# Fitting a helical minibinder to a Yoonia beta-barrel protein

A phenylalanine stands out from one strand of this site, its ring offering a broad nonpolar surface among leucines, threonines and an arginine. It belongs to the target, an outer membrane protein beta-barrel domain protein from Yoonia, and the binder is a three-helix minibinder of 66 residues.

Target sequence: MKTLAAIVTALTLANPLHALDGYGALSGDYALPHEGSSDFLITVLGGVVTTGAPFAFGAEAELGLALGANGDFNTRRLRGVARYDFGTVTAFGAAGVDQFVYDNATDTGVSLGLGGELDLQGSMALRGEFIRSFIRDGDTENTTTTRLGLVYRF

Starting binder: SEEKDKKRVKNGVKIQLKIAKEIAKEILKSGINESLIKRILEIIEALQEFVETEKFDEFVDFFFSL

Computed backbone of the complex, before any changes:
């Protein structure tokens, strides 16, 4: 019984008809290190969440690229995400690991994010998010990021 | 201080909304996907009003308590 149940569960989770919903986004980020200079980044992300409503969960990966002479670092994140669909608005929370990438160093930390998405037209939504990054390995001060972006849902 | 960080975050959001609004207005002049851009502008303007409210201040306070 336990072995058969495990096989059925694995086949159910591996079944491509239990599809994940994929999405991508392009955002502008305003990163604010504690008592440091602000930085602007352009961030691209991709994510997948379980199908279904109103609750879904999944993962996101992102790459942030510094803009202009004020940019001291690029960012990378891998986060778990939980979403709740209220209809025209979807709220979400995310948590995961962050990298702040400098020319000669990579600082590693964790982050918590809260945000929302507002439906636009078709598969597109406007996304806002607040992210706190807590550095665990390196000299980067804890950083708060405000994000505004466009999401395309596949 | 945390209160200084909260103020920087609030100002940062206002700056981002202003920049997004200016970009959307320039795209609107091009005529590309006019209905989408008008909806984006409506949302941005609503958010600009919201960020001046006590509810937004309360959200920022909550976010910094995490």
């Amino acid at each position: 019984m336990k072995t058969l149940a495990a096989i059925v569960t694995a086949l159910t989770l591996a079944n491509p008809l239990h599809a994940l919903d994929g999405y991508g986004a392009l955002s502008g980020d305003y990163a604010l290190p504690h008592e440091g200079s602000s930085d602007f980044l352009i961030t691209v992300l991709g994510g997948v969440v379980t199908t279904g409503a109103p609750f879904a969960f999944g993962a996101e990966a992102e790459l942030g690229l510094a803009l202009g002479a004020n940019g001291d670092f690029n960012t990378r994140r891998l986060r778990g995400v939980a979403r709740y669909d209220f209809g025209t608005v979807t709220a979400f929370g995310a948590a995961g690991v962050d990298q702040f990438v400098y020319d000669n160093a990579t600082d590693t930390g964790v982050s918590l994010g809260l945000g929302g998405e507002l439906d636009l037209q078709g598969s597109m939504a406007l996304r806002g998010e607040f992210i706190r990054s807590f550095i665990r390995d390196g000299d980067t001060e804890n950083t708060t990021t405000t994000r505004l972006g466009l999401v395309y849902r596949f | 201080s945390e209160e200084k960080d909260k103020k920087r975050v609030k100002n940062g959001v206002k700056i981002q909304l202003k920049i997004a609004k200016e970009i959307a207005k320039e795209i609107l002049k091009s005529g590309i996907n006019e209905s989408l851009i008008k909806r984006i502008l409506e949302i941005i303007e609503a958010l600009q009003e919201f960020v001046e409210t006590e509810k937004f201040d309360e959200f920022v306070d909550f976010f910094f308590s995490l």

All structures and outcomes here come from computational prediction, and none has been confirmed by experiment. Each candidate makes one or more swaps in the template, meaning the best binder so far.

## Candidate 1: Gly12Tyr/Arg39His/Phe63Glu

In helix 1, Gly12 grazes target Tyr30 and Thr146. In helix 2, Arg39 hydrogen bonds to the backbone of target Asp119 and lies against Leu120. In helix 3, Phe63 rests on target Phe130, Ile131 and Arg132.

For binding, the combination is predicted to be very harmful, and no reliable complex emerges. Crowding at 12, lost reach at 39 or a charge beside the target's Phe130 could each be responsible. The template stays.

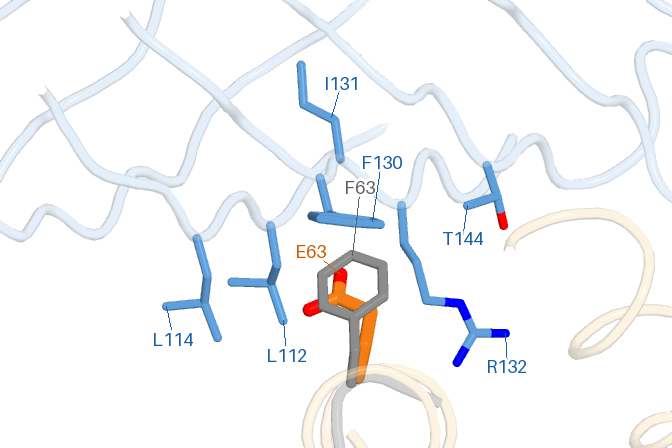
Phe63Glu overlaid on the earlier pose near target Leu114, Phe130 and Arg132, with the old side chain gray, the new one orange and target residues blue. Throughout, dashed lines are the polar contacts of just the one model drawn; the text follows the consensus of the predictions, so the two can differ.

## Candidate 2: Asn33Tyr

Asn33, in the binder loop before helix 2, only brushes target Gln121. In the Asn33Tyr variant, the modelled bond with the target is about as strong as in the template. The tyrosine finds no lasting partner, which suggests this position lies outside the working interface. Asparagine stays.

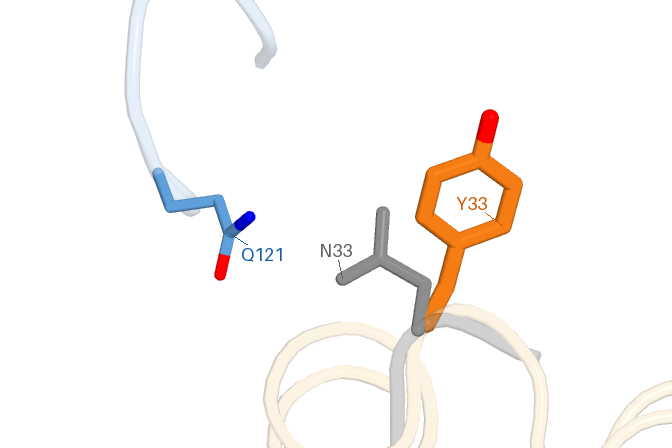
Asn33Tyr shown with target Gln121.

## Candidate 3: Phe63Ile

This swap changes only the helix 3 ring lying on target Phe130, Ile131 and Arg132. The Phe63Ile variant is expected to bind far more tightly than the template.

Isoleucine keeps target Phe130 and Arg132 and trades Ile131 for Leu114. Binder Val9 also gains target Leu32, and binder Phe64 gains Thr144. A compact, branched hydrophobe probably fits here better than a ring, letting the helices settle against the strands. This becomes the template.

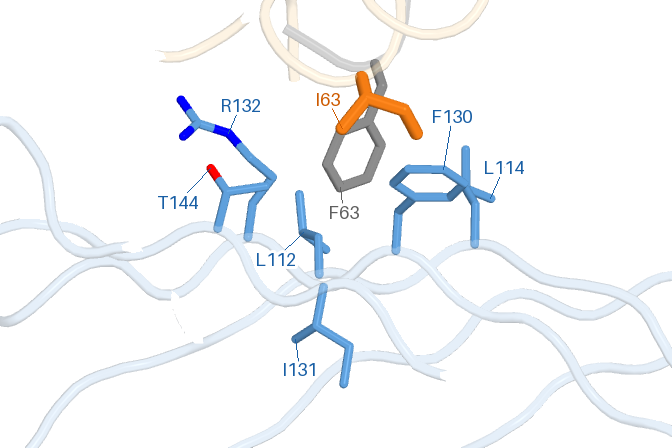
Phe63Ile among target Leu114, Phe130, Ile131 and Arg132.

## Candidate 4: Gly12Ala

With no side chain, Gly12 in helix 1 makes only glancing contact with target Tyr30 and Thr146. For predicted binding, Gly12Ala is beneficial.

The new methyl sits on the target's Tyr30 ring, binder Ile15 joins it there, and binder Val9 reaches target Thr146. Alanine likely fills a small gap, and it also favors a helix more than glycine does. The swap is carried forward.

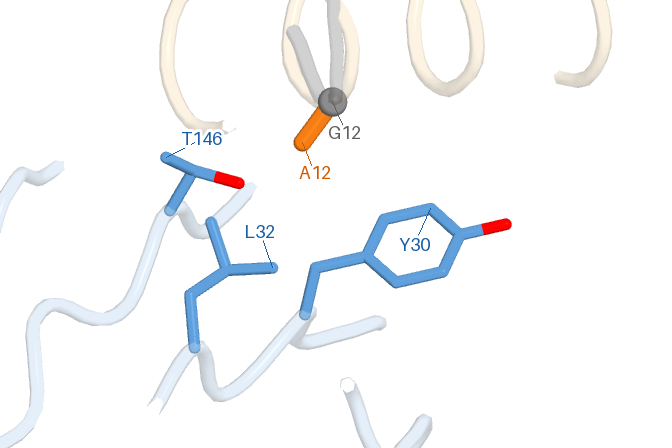
Gly12Ala facing target Tyr30, Leu32 and Thr146.

## Candidate 5: Asp5Glu

Asp5, early in helix 1, hydrogen bonds to and leans on His34 in a target loop. In the Asp5Glu variant, the computed bond is roughly as strong as in the template.

Glutamate keeps both interactions, and binder Ala12 picks up target Leu32. The histidine seems able to meet a carboxylate at either length. Aspartate stays.

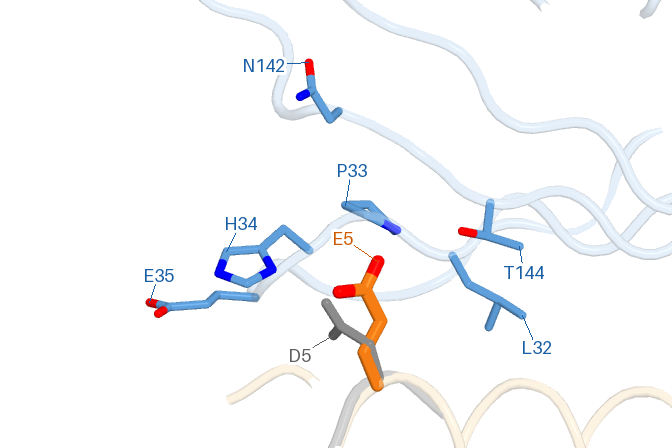
Asp5Glu near target Pro33, His34 and Glu35.

## Candidate 6: Phe64Asn

Phe64, near the end of helix 3, covers target Arg132 and Thr144. The Phe64Asn variant is predicted to bind far less tightly than the template.

Asparagine hydrogen bonds to target Thr144 and makes a backbone hydrogen bond with Arg132. A few contacts appear elsewhere, but binder Asp5, Arg8 and Val9 lose their packing against target His34, Leu32 and Thr146, respectively. Polar bonds apparently cannot replace the ring's surface, which may also help seat helix 1. Phenylalanine stays.

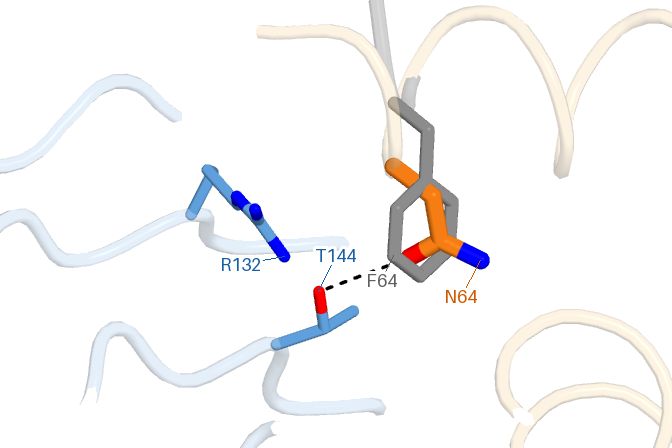
Phe64Asn beside target Arg132 and Thr144.

## Candidate 7: Ile63Ala

Binder Ile63 contacts target Leu114, Phe130 and Arg132, with a backbone hydrogen bond to the arginine. For binding, Ile63Ala is predicted to be severely harmful, leaving no trustworthy pose.

A methyl presumably cannot span these residues. Taken with the phenylalanine result, this points to a space suited to a medium-sized hydrophobe, so isoleucine stays.

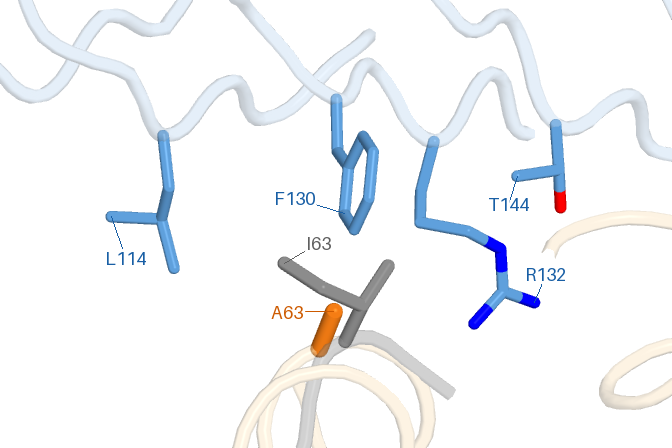
Ile63Ala with target Leu114, Phe130 and Arg132.

## Candidate 8: Lys4Arg/Val9Ala/Ile43Val

In helix 1, Lys4 has no regular target partner, while Val9 touches target Leu32, Phe130, Thr144 and Thr146. In helix 2, Ile43 sits on target Leu118 and Leu126. In this variant, the modelled bond is stronger than in the template.

Arg4 hydrogen bonds to the backbone of target His34, Ala9 only skims the surface, and Val43 adds target Leu120. Binder Leu17, Leu47 and Phe59 gain target Leu148, Leu118 and Leu114, respectively, though binder Leu36 leaves Leu120. Smaller side chains may let the helices lie closer, but no single swap can take the credit. All three enter the template.

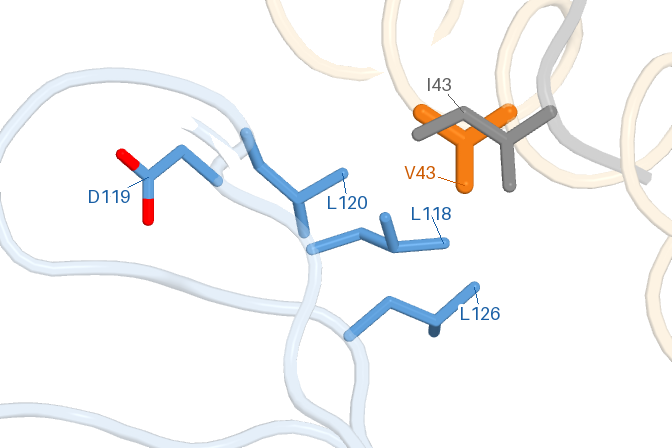
Ile43Val among target Leu118, Leu120 and Leu126.

## Candidate 9: Phe59Tyr

Phe59 in helix 3 lies against target Leu114 and Phe130. The Phe59Tyr variant is expected to bind about as well as the template.

The ring keeps both contacts, and tyrosine adds a hydrogen bond to the backbone of target Leu114, while binder Phe64 loses its backbone bond with target Arg132. These may cancel, or the hydroxyl may simply be trading water for a similar partner. Phenylalanine stays.

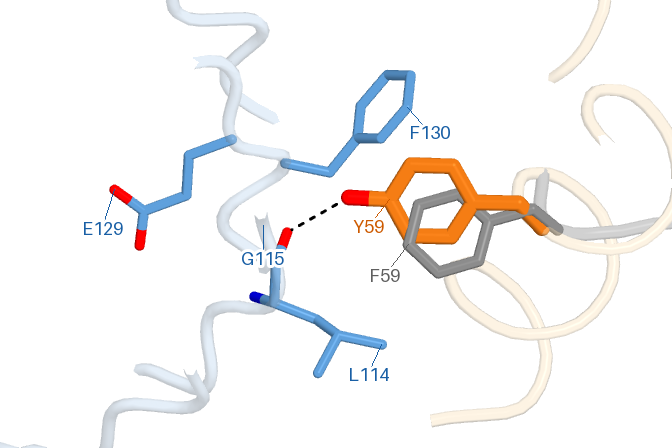
Phe59Tyr near target Leu114, Gly115 and Phe130.

## Candidate 10: Ala12Ile

The methyl of binder Ala12 nestles against target Tyr30 and Thr146. For predicted binding, Ala12Ile is harmful.

Isoleucine touches target Tyr30 and Leu32 but no longer Thr146, and binder Ile15 comes off Tyr30. The extra bulk probably props helix 1 away from a gap that glycine underfills and alanine fits. Alanine stays.

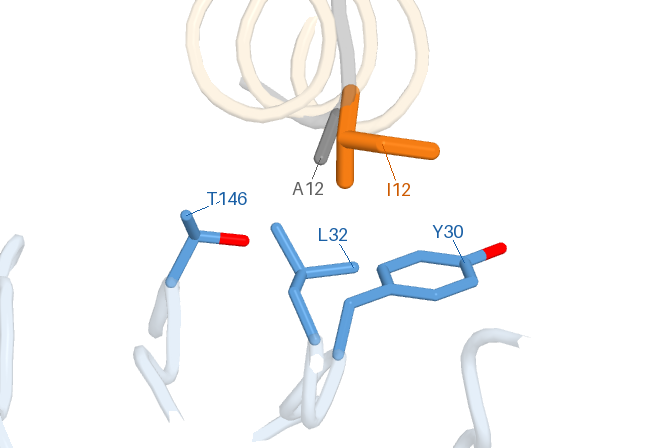
Ala12Ile facing target Tyr30, Leu32 and Thr146.

## Candidate 11: Leu36Ser/Ile44Tyr/Phe56Leu

In helix 2, Leu36 rests on target Gln121 and makes a backbone hydrogen bond with it, while Ile44 grazes target Leu126. Phe56 in helix 3 contacts target Phe130.

In this variant, the predicted bond is far weaker than in the template, and the binder finds no dependable placement. Lost nonpolar surface at 36 or 56, or a bulky tyrosine disturbing the helix bundle, might explain it. None of the swaps is kept.

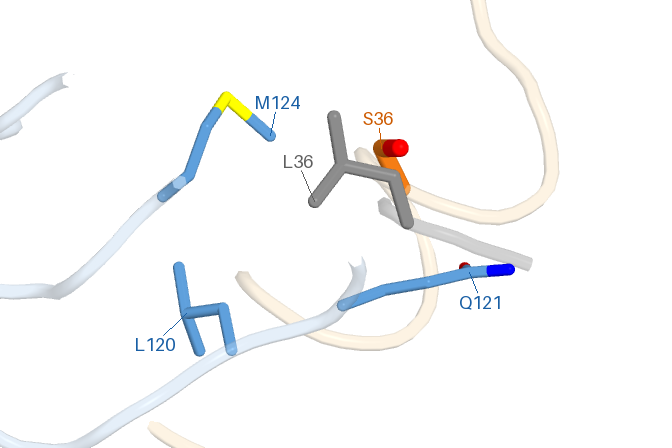
Leu36Ser with target Leu120, Gln121 and Met124.

## Candidate 12: Phe62Val

Phe62 in helix 3 leans on target Leu114. The Phe62Val variant is expected to bind much less tightly than the template, with no convincing complex predicted.

That is a large effect for such a modest contact. Valine may be too short to reach the leucine, and it is a poorer helix former, so the binder's own structure could suffer too. Phenylalanine stays.

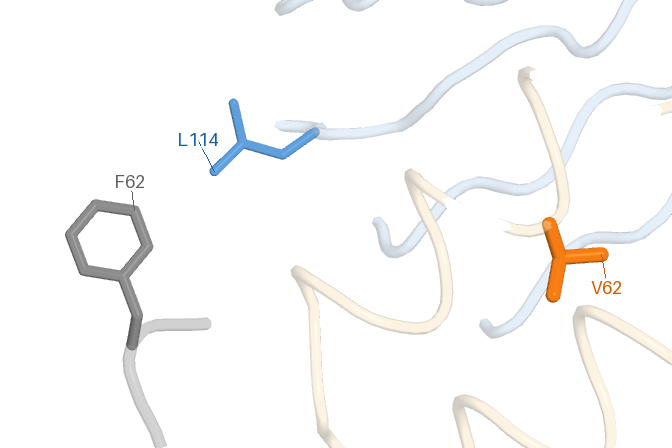
Phe62Val overlaid on the earlier pose beside target Leu114.

## Candidate 13: Glu2Pro/Val43Met/Ser65Tyr

Glu2, at the start of helix 1, has no consistent target contact. Val43 in helix 2 sits among target Leu118, Leu120 and Leu126, and Ser65 in helix 3 brushes target Arg132. For binding, this set is predicted to be strongly harmful.

Neither Pro2 nor Tyr65 holds on to the target. Met43 loses target Leu126, and binder Leu17 loses target Leu148. The long methionine may fit the leucine cluster less neatly than valine or isoleucine, though the other swaps could be to blame. The template is unchanged.

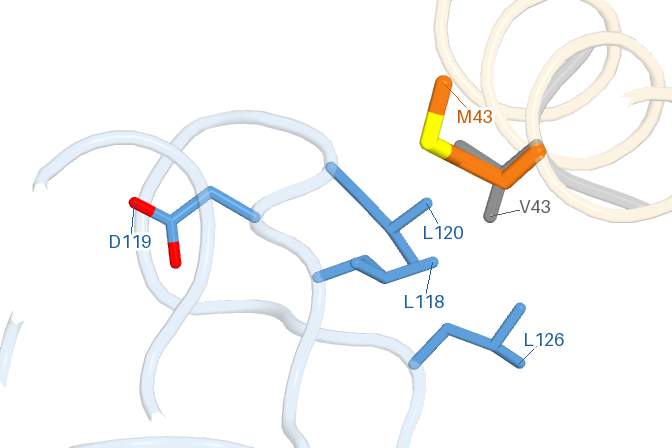
Val43Met among target Leu118, Leu120 and Leu126.

## Candidate 14: Leu66Lys

Leu66, the binder's C-terminal residue, touches target Leu112. In the Leu66Lys variant, the computed bond is much weaker than in the template.

Lysine makes no lasting contact, and binder Ile63 and Phe64 lose their backbone hydrogen bonds with target Arg132. Binder Arg39 does gain a bond to the backbone of target Leu120. The leucine likely pins down the end of helix 3, whereas a charged side chain prefers water. Leucine stays.

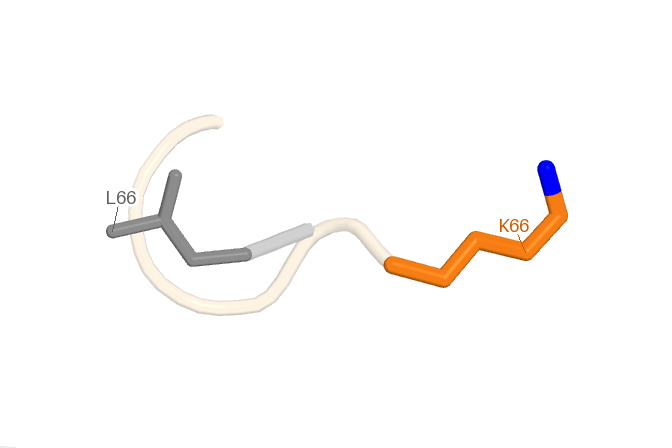
Leu66Lys with the old binder overlaid on the new pose, and no target residue near enough to draw.

## Candidate 15: Ala9Phe

Ala9 in helix 1 lightly touches target Leu32, Phe130 and Thr146. The Ala9Phe variant is predicted to bind far less tightly than the template.

The ring presses on all of these, plus target Thr144 and Thr145. Binder Gln16 gains target Arg147 and binder Leu36 regains Leu120, but binder Ile15 and Leu17 lose target Tyr30 and Leu148. Where valine and alanine both fit, phenylalanine probably acts as a wedge, making local contacts at the expense of those farther along the helix. Alanine stays.

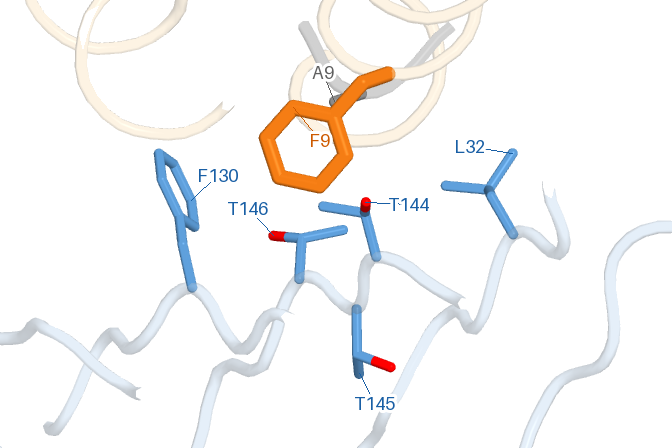
Ala9Phe against target Leu32, Phe130, Thr144 and Thr146.

## Candidate 16: Arg4Gln

Arg4 in helix 1 hydrogen bonds to the backbone of target His34. For predicted binding, Arg4Gln is essentially inconsequential.

Glutamine drops that bond and forms no steady replacement, so this peripheral contact seems worth little. That hints that the smaller side chains mattered more in candidate 8. Arginine stays.

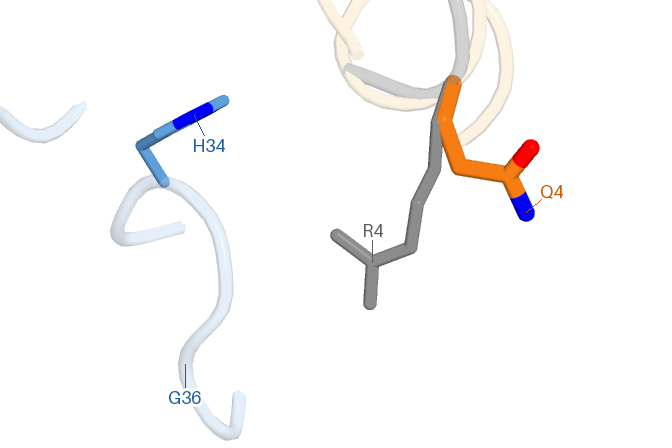
Arg4Gln near target His34 and Gly36.

## What this target wants from a binder

The best design is candidate 8, which differs from the start by Lys4Arg/Val9Ala/Gly12Ala/Ile43Val/Phe63Ile. It has a confidently modelled interface and is predicted to bind far better than the starting binder.

Final binder: SEERDKKRAKNAVKIQLKIAKEIAKEILKSGINESLIKRILEVIEALQEFVETEKFDEFVDFIFSL

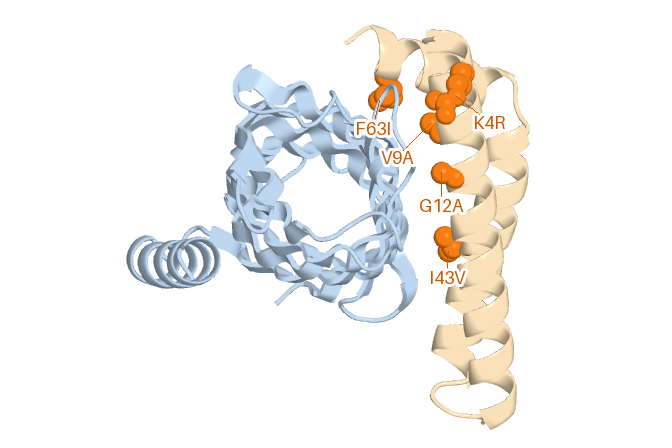
The whole final complex, with the target pale blue, the binder pale orange and the side chains that differ from the start as orange spheres.

The predictions favor a hydrophobic helix 3 over target Leu112, Leu114, Phe130 and Arg132. That means isoleucine at binder position 63, rings at 62 and 64, leucine at 66, and either phenylalanine or tyrosine at 59.

On helix 1, they favor small side chains: alanine at 12 against target Tyr30, and a small residue such as alanine at 9. Binder Gln16 hydrogen bonds to target Gly28 and Thr146, though it is never varied. On helix 2, binder Val43 and Leu47 meet the leucine patch around target Leu118, but valine's advantage is never isolated.

The swaps to avoid are those that add bulk at 9 or 12, shrink 62 or 63 too far, or make 64 or 66 polar. Binder positions 4, 5 and 33 tolerate the alternatives tried. Overall, the predictions favor a close nonpolar fit along the strands over extra hydrogen bonds or larger side chains.